Biochemist: The target is a DUF2384 domain-containing protein from Verrucomicrobiaceae: MDHWLEVLRHFGLKASAAAGSSFRQVREAMRLGVPRGAFEQLRADLGVSTEELAEILGIPTRTLARRTERFKPDESERLLRVGSVVAKAADVLEDPVAARRWMTQPKRALGGLTPLRCCDTEIGAREVEALLGRIEHGVFS

The starting nanobody, numbered sequentially like the target, is: QVQLQESGGGLVQPGGSLRLSCAASGSVSDILFIGWYRQPPGKQREWVATINPLDRPAYADSVKGRFAISRDNAKNTVYLQMNDLKPEDTAVYYCNAALVAYNSWGQGTQVTVSS

Predicted structure:
């Protein structure tokens, strides 16, 4: 599955033969909670602070301190939402470094917000994906 | 199942260095993240560093620039090179492997930074 493989690739993971498929691996991680390492890898890849990423995920700092091993399912869905958008940006821009920069720079099309900041809601993440779709197909507003 | 065994802890003076090792055995190909946590005296266990299967590291802000995590895939061993050690680095250091369904922990190795 190309989509779920791209999600795993964002975290630097490969599909595991023991896990069956990349979709199954992502689904199981969402159900059981993504490991702490996935948060830390996403943060490092984006070059943002722990506090900034936690805020975007809606995880209070006190709560984050207690997430030593895994996140709760709802927190994990929000983490995978951000990871999925970053993976799409890397695919569209064909460069992970360009994707990081694009995700963290303010955009006029997003009312001056960064794409990363917009991912704090499902509606915002959808708008970022739509913007990436316009870039991919050569359409700019 | 994954088993983890730490080694390399000890006593060191401030400014000194240590290298911790974590040997992994069992279903090592199923590991998603492997890395280090520490528990300072009287404090909660805290995350220190992790490395993923593609050798991409991540670090806690308190150790960034002083600690380096690396892996030797031939030996299924992860290392934590700790430089410029400070008294606040004193802790029991634990290796942790995150798999899809569970985490596996080592027994811990004591690091003490003291004059």
């Amino acid at each position: 599955m190309d989509h779920w493989l791209e999600v795993l690739r964002h975290f630097g993971l490969k599909a595991s033969a023991a896990a069956g498929s990349s979709f199954r691996q992502v689904r199981e991680a969402m159900r059981l909670g993504v490991p702490r390492g996935a948060f830390e890898q996403l943060r490092a890849d984006l070059g943002v602070s722990t506090e900034e990423l936690a805020e975007i995920l809606g995880i209070p700092t006190r709560t984050l301190a207690r997430r030593t091993e895994r996140f709760k399912p709802d927190e994990s869905e929000r983490l995978l939402r951000v990871g999925s958008v970053v993976a799409k940006a890397a695919d569209v821009l064909e460069d992970p470094v360009a994707a990081r920069r694009w995700m963290t720079q303010p955009k006029r099309a997003l009312g001056g917000l960064t794409p990363l900041r917009c991912c704090d809601t499902e509606i915002g993440a959808r708008e970022v994906e739509a913007l990436l779709g316009r870039i991919e197909h050569g359409v700019f507003s | 199942q994954v088993q983890l065994q730490e080694s390399g802890g000890g006593l060191v003076q401030p400014g000194g260095s240590l290298r911790l090792s974590c040997a992994a055995s069992g279903s090592v190909s199923d590991i998603l993240f492997i890395g280090w946590y520490r528990q300072p005296p009287g404090k909660q266990r805290e995350w220190v560093a992790t490395i993923n299967p593609l050798d991409r590291p991540a670090y806690a802000d308190s150790v960034k620039g002083r600690f380096a995590i690396s892996r030797d895939n031939a030996k299924n061993t992860v290392y934590l090179q700790m430089n410029d050690l400070k008294p606040e680095d004193t802790a029991v250091y634990y290796c942790n492997a995150a798999l899809v369904a569970y985490n596996s922990w080592g027994q811990g190795t004591q690091v003490t930074v003291s004059s």

Structural biologist: Nothing here has been made or tested; all structures and binding effects are predictions.

Biochemist: Is binding lost with L54K + A101W + N103Q?

Structural biologist: Yes, predicted binding falls sharply, and no reliable pose emerges. In the starting design, our reference, L54 has no steady contact, A101 grazes target L32 and R70, and N103 lies against target E69 and hydrogen-bonds to R70. Disturbing CDR3 may be responsible, but no substitution is isolated.

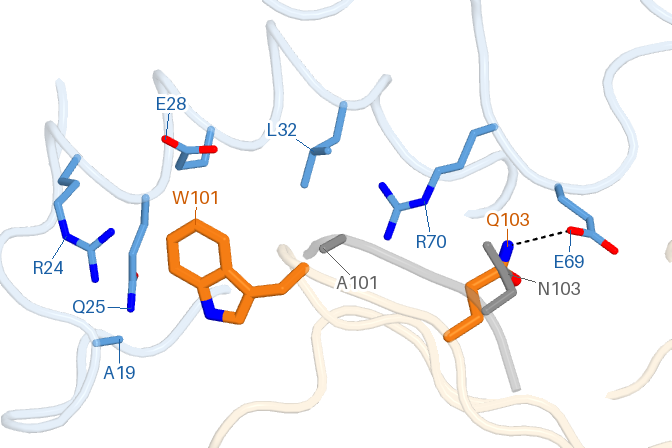
A101W and N103Q near target L32, E69 and R70, with old side chains gray, new ones orange and target residues blue. Here and below, any dashes link polar atoms that lie close in one sampled model; the discussion ignores those that don't recur across predictions.

Biochemist: Does R56W + A101N improve complementarity?

Structural biologist: No, modelled binding worsens. In CDR2, R56 forms a salt bridge with target D45, whereas uncharged tryptophan rests against target Q41. Position 101 remains peripheral, so the lost charge pair is the likelier cause.

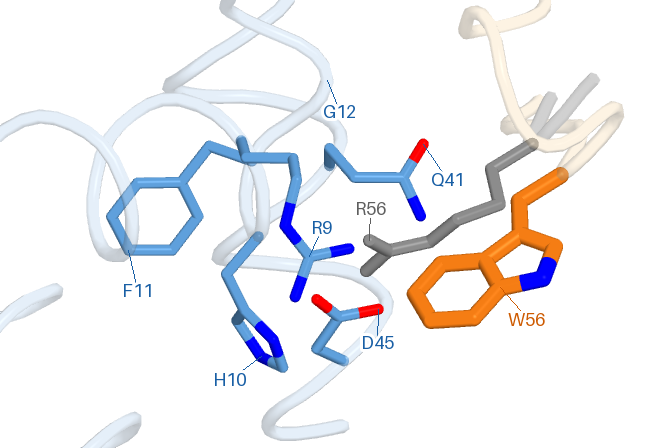
R56W with target Q41 and D45.

Biochemist: Would the L32F variant bind less well than the reference?

Structural biologist: Yes, less well, by prediction. Both leucine and phenylalanine at this CDR1 position meet target L13, so the contacts don't explain the decline.

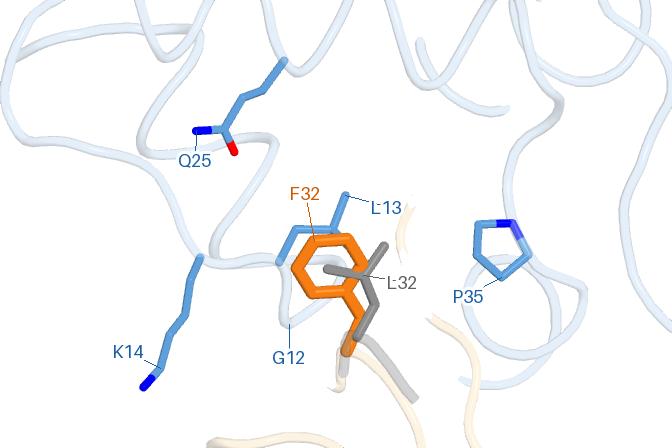
L32F with target G12, L13 and K14.

Biochemist: Does T50Q cost any binding?

Structural biologist: No, predicted binding improves. In CDR2, threonine only brushes target G37, while the longer glutamine settles against it and hydrogen-bonds to its backbone, which glycine leaves accessible. Binder F33 also gains target Q41, although the A58 contact with target E40 and the N103 bond to target R70 disappear. This becomes the reference.

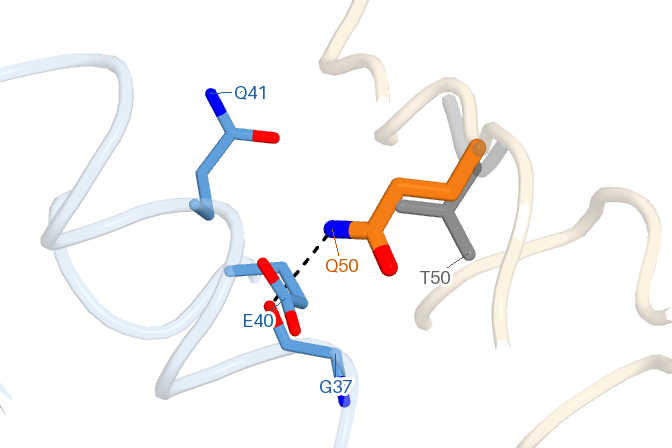
T50Q with target G37, E40 and Q41.

Biochemist: Does F33L + R56K make a better fit?

Structural biologist: Yes, computed binding improves. F33 spreads across target F11, G12, P35, G37, A38 and Q41; leucine touches just L13 and G37. K56 only grazes target Q41 here, without arginine's salt bridge, and binder Y37 trades its bond to target T68 for contact with R36. However, binder S29 and L32 gain backbone hydrogen bonds to target K14, so the smaller side chain may let CDR1 sit closer. Both substitutions are kept.

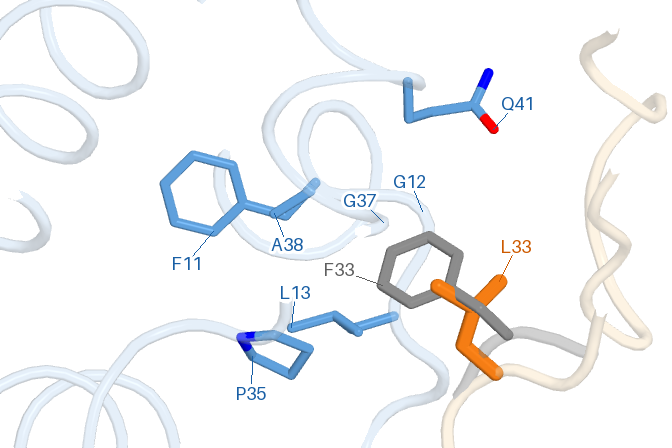
F33L with target L13, P35 and G37.

Biochemist: Would the Q50T reversion bind less well?

Structural biologist: No, it should bind about as well. Threonine loses the bond to the target's G37 backbone but still touches G37 and, like glutamine, now hydrogen-bonds to Q41. Glutamine's earlier advantage seems to depend on its surroundings. The reference retains Q50.

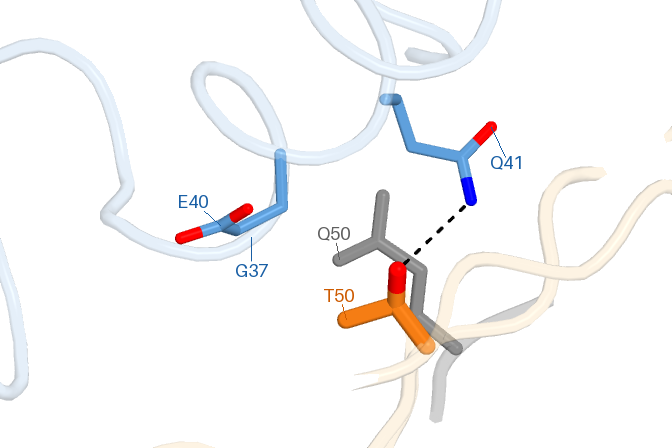
Q50T with target G37 and Q41.

Biochemist: Is binding lost with D55F + N103R?

Structural biologist: Yes, predicted binding drops steeply, leaving no dependable pose. Binder D55 has no steady contact, but N103 again touches target E69 and bonds to R70. Arginine could crowd or repel R70, though the exposed phenylalanine might also contribute.

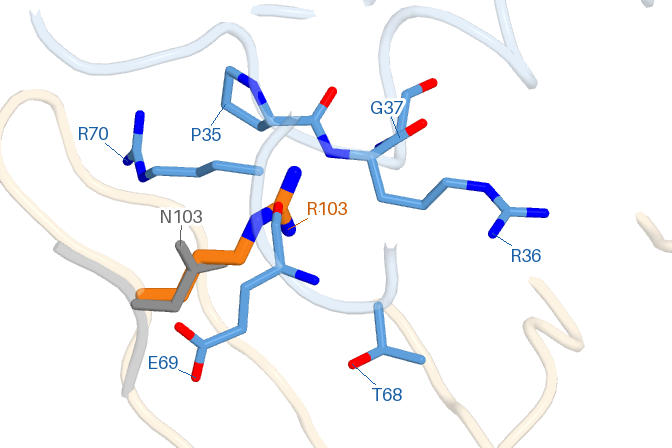
N103R, laid onto the earlier design's pose, near target E69 and R70.

Biochemist: Does L33Q + A98Y improve complementarity?

Structural biologist: No, computed binding is essentially unchanged. Q33 keeps leucine's partners and adds hydrogen bonds to the target's F11 and G12 backbone. In CDR3, A98 touches target P35, while tyrosine also reaches L13, V34 and R70 and bonds to the G33 backbone. Binder L32 loses target L13, and burying polar groups has a cost, which may offset the gains. Neither is kept.

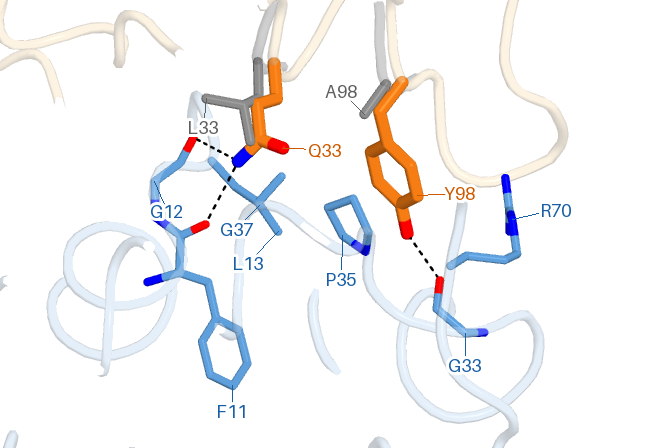
L33Q and A98Y with target F11, G12, G33 and P35.

Biochemist: Would L99Y + Y102D bind less well?

Structural biologist: Yes, far less well in the prediction, with no trustworthy pose. Binder L99 and Y102 both hydrogen-bond through their backbones to target R70. Their side chains may support the CDR3 shape that presents those groups.

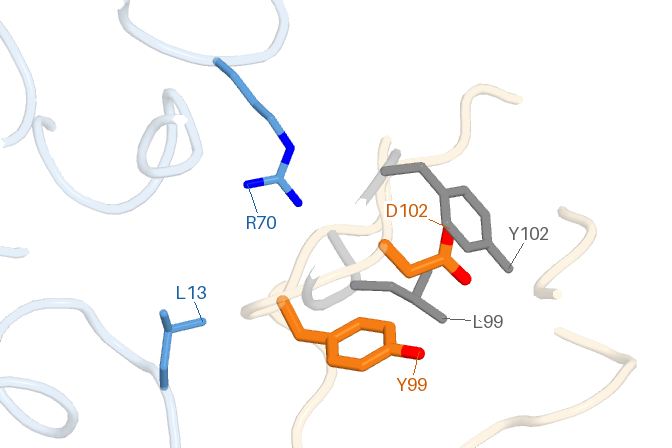
L99Y and Y102D with target L13 and R70.

Biochemist: Does binding suffer with V28T + P53A + A58V?

Structural biologist: No, it is predicted to improve. Position 28 makes no steady contact either way, and A53 touches target K14 as proline does. The clear difference is in CDR2: A58 skims target Q41 and A44, whereas valine nestles against E40, Q41 and A44. Filling space along that helix plausibly helps, though it isn't isolated. All three enter the reference.

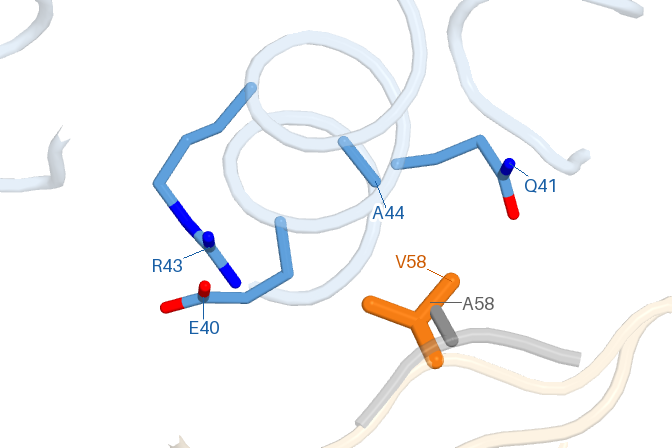
A58V with target E40, Q41 and A44.

Biochemist: Does L32Y suit the interface better?

Structural biologist: No, modelled binding is much worse. Tyrosine still touches target L13, but leucine's backbone bond with target K14 disappears, and binder L33 loses L13. With phenylalanine also faring badly, an aromatic ring seems a poor fit here.

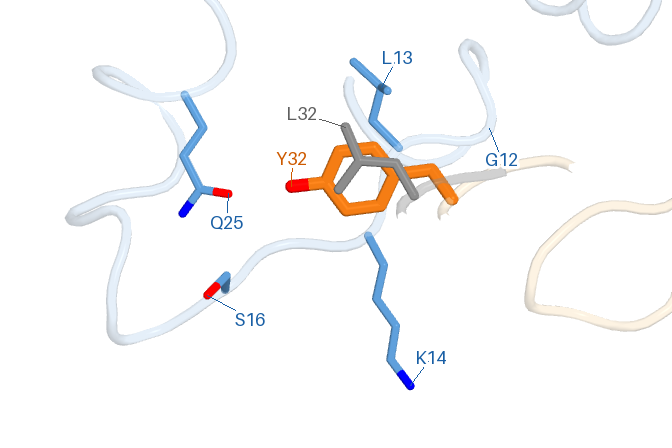
L32Y with target L13 and K14.

Biochemist: Would Y102R bind less well?

Structural biologist: Yes, predicted binding weakens. The backbone bond to target R70 survives, but a salt bridge that binder K56 makes with target D45 in this reference is lost. Placing a positive charge near R70 may be unfavorable.

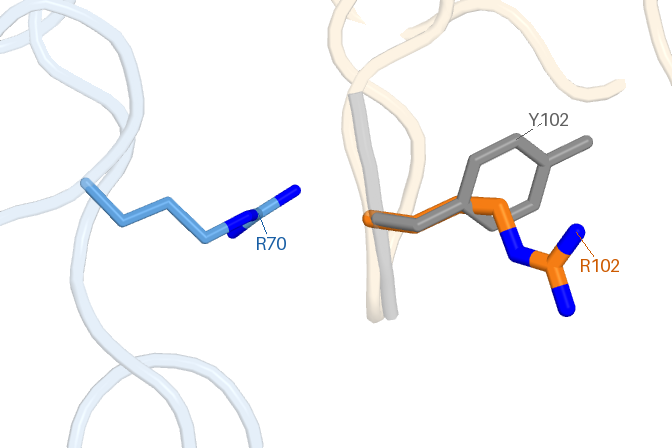
Y102R with target R70.

Biochemist: Is binding lost with L32I + V100L + A101L?

Structural biologist: Yes, computed binding declines. L100 keeps valine's backbone bond to target R70 and adds L8, Q25 and A29, while L101 reaches target E28, A29 and L32, which alanine scarcely approaches. But I32 touches target L13 and K14 without the backbone bond, and binder N52 and A53 lose target G12 and K14. The added CDR3 contact apparently cannot compensate.

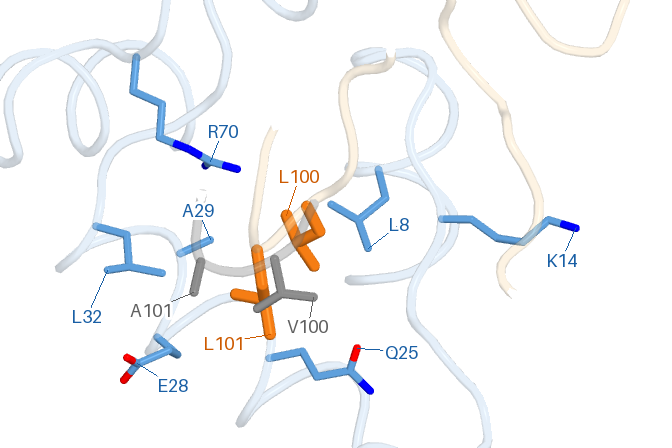
V100L and A101L with target Q25, E28, A29 and L32.

Biochemist: Does L32P + V58A improve complementarity?

Structural biologist: No, predicted binding worsens greatly. P32 touches target G12, L13 and K14, but proline has no amide hydrogen to donate, and the backbone bonds from positions 29 and 32 to K14 both vanish. Alanine also gives up valine's snug contact with target E40, Q41 and A44. Either loss could matter.

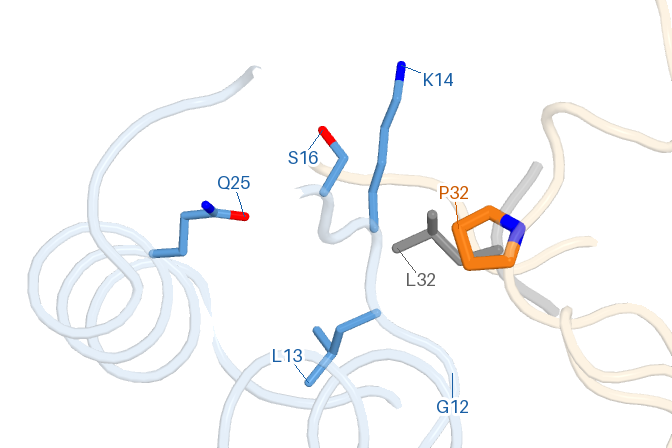
L32P with target G12, L13 and K14.

Biochemist: Would I31W + N52H + Y102W bind less well?

Structural biologist: Yes, far less well in the model, and the pose shifts. Binder residue 31 moves from the edge of target K14 to D45, P96 and R100; residue 52 from G12 to Q41; and residue 102 from R70 to E94 and P96. CDR1's backbone bonds to K14 break. The larger rings may not fit the original arrangement.

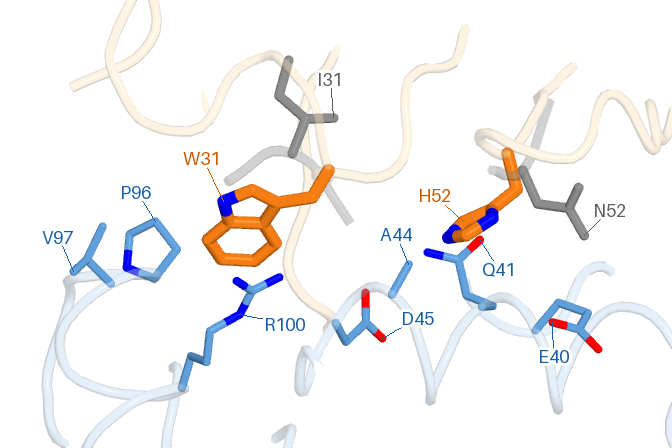
I31W and N52H near target Q41, D45, P96 and R100, with the old binder laid onto the new pose.

Biochemist: Is binding lost with V100Q?

Structural biologist: No, it is predicted to hold about level. Glutamine retains the backbone bond to target R70, touches E28 and hydrogen-bonds to the Q25 backbone. Shedding water from its amide may cancel that benefit. The reference keeps valine.

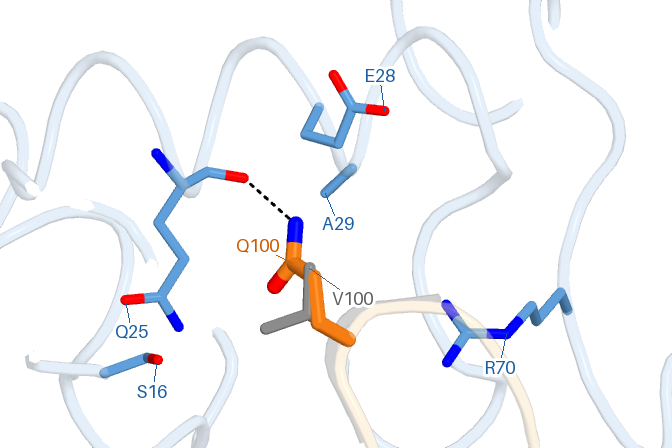
V100Q with target Q25, E28 and R70.

Biochemist: Which design comes out best?

Structural biologist: The one carrying V28T + F33L + T50Q + P53A + R56K + A58V, with a confidently modelled interface and far better predicted binding than the start: QVQLQESGGGLVQPGGSLRLSCAASGSTSDILLIGWYRQPPGKQREWVAQINALDKPVYADSVKGRFAISRDNAKNTVYLQMNDLKPEDTAVYYCNAALVAYNSWGQGTQVTVSS

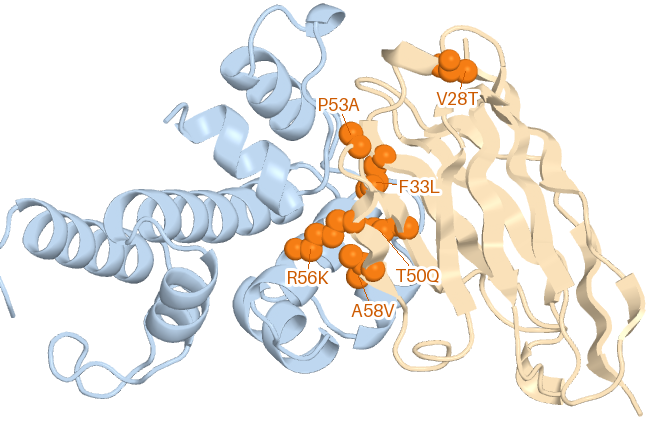
The final complex, target pale blue and binder pale orange, with side chains that differ from the start as orange spheres.

Biochemist: What does this target want from a binder?

Structural biologist: The predictions favor backbone hydrogen bonds to two target loops: binder S29 and L32 to K14, and binder L99, V100 and Y102 to R70. Leucine is preferred at 32, with leucine also serving well at 33. Binder N103 and framework W105 meet target E69, while framework Y37 and W47 cover R36, T68 and E40.

Along the target helix from G37 to D45, they favor glutamine or threonine at binder position 50, probably a compact hydrophobe such as valine at 58, and a positive charge at 56. They disfavor aromatics at 32 and arginine at 102, and, on evidence from combined substitutions, replacing L99 or N103. Extra contacts alone bring no reliable gain, so avoid adding bulk at the expense of the bonds to target K14 and R70.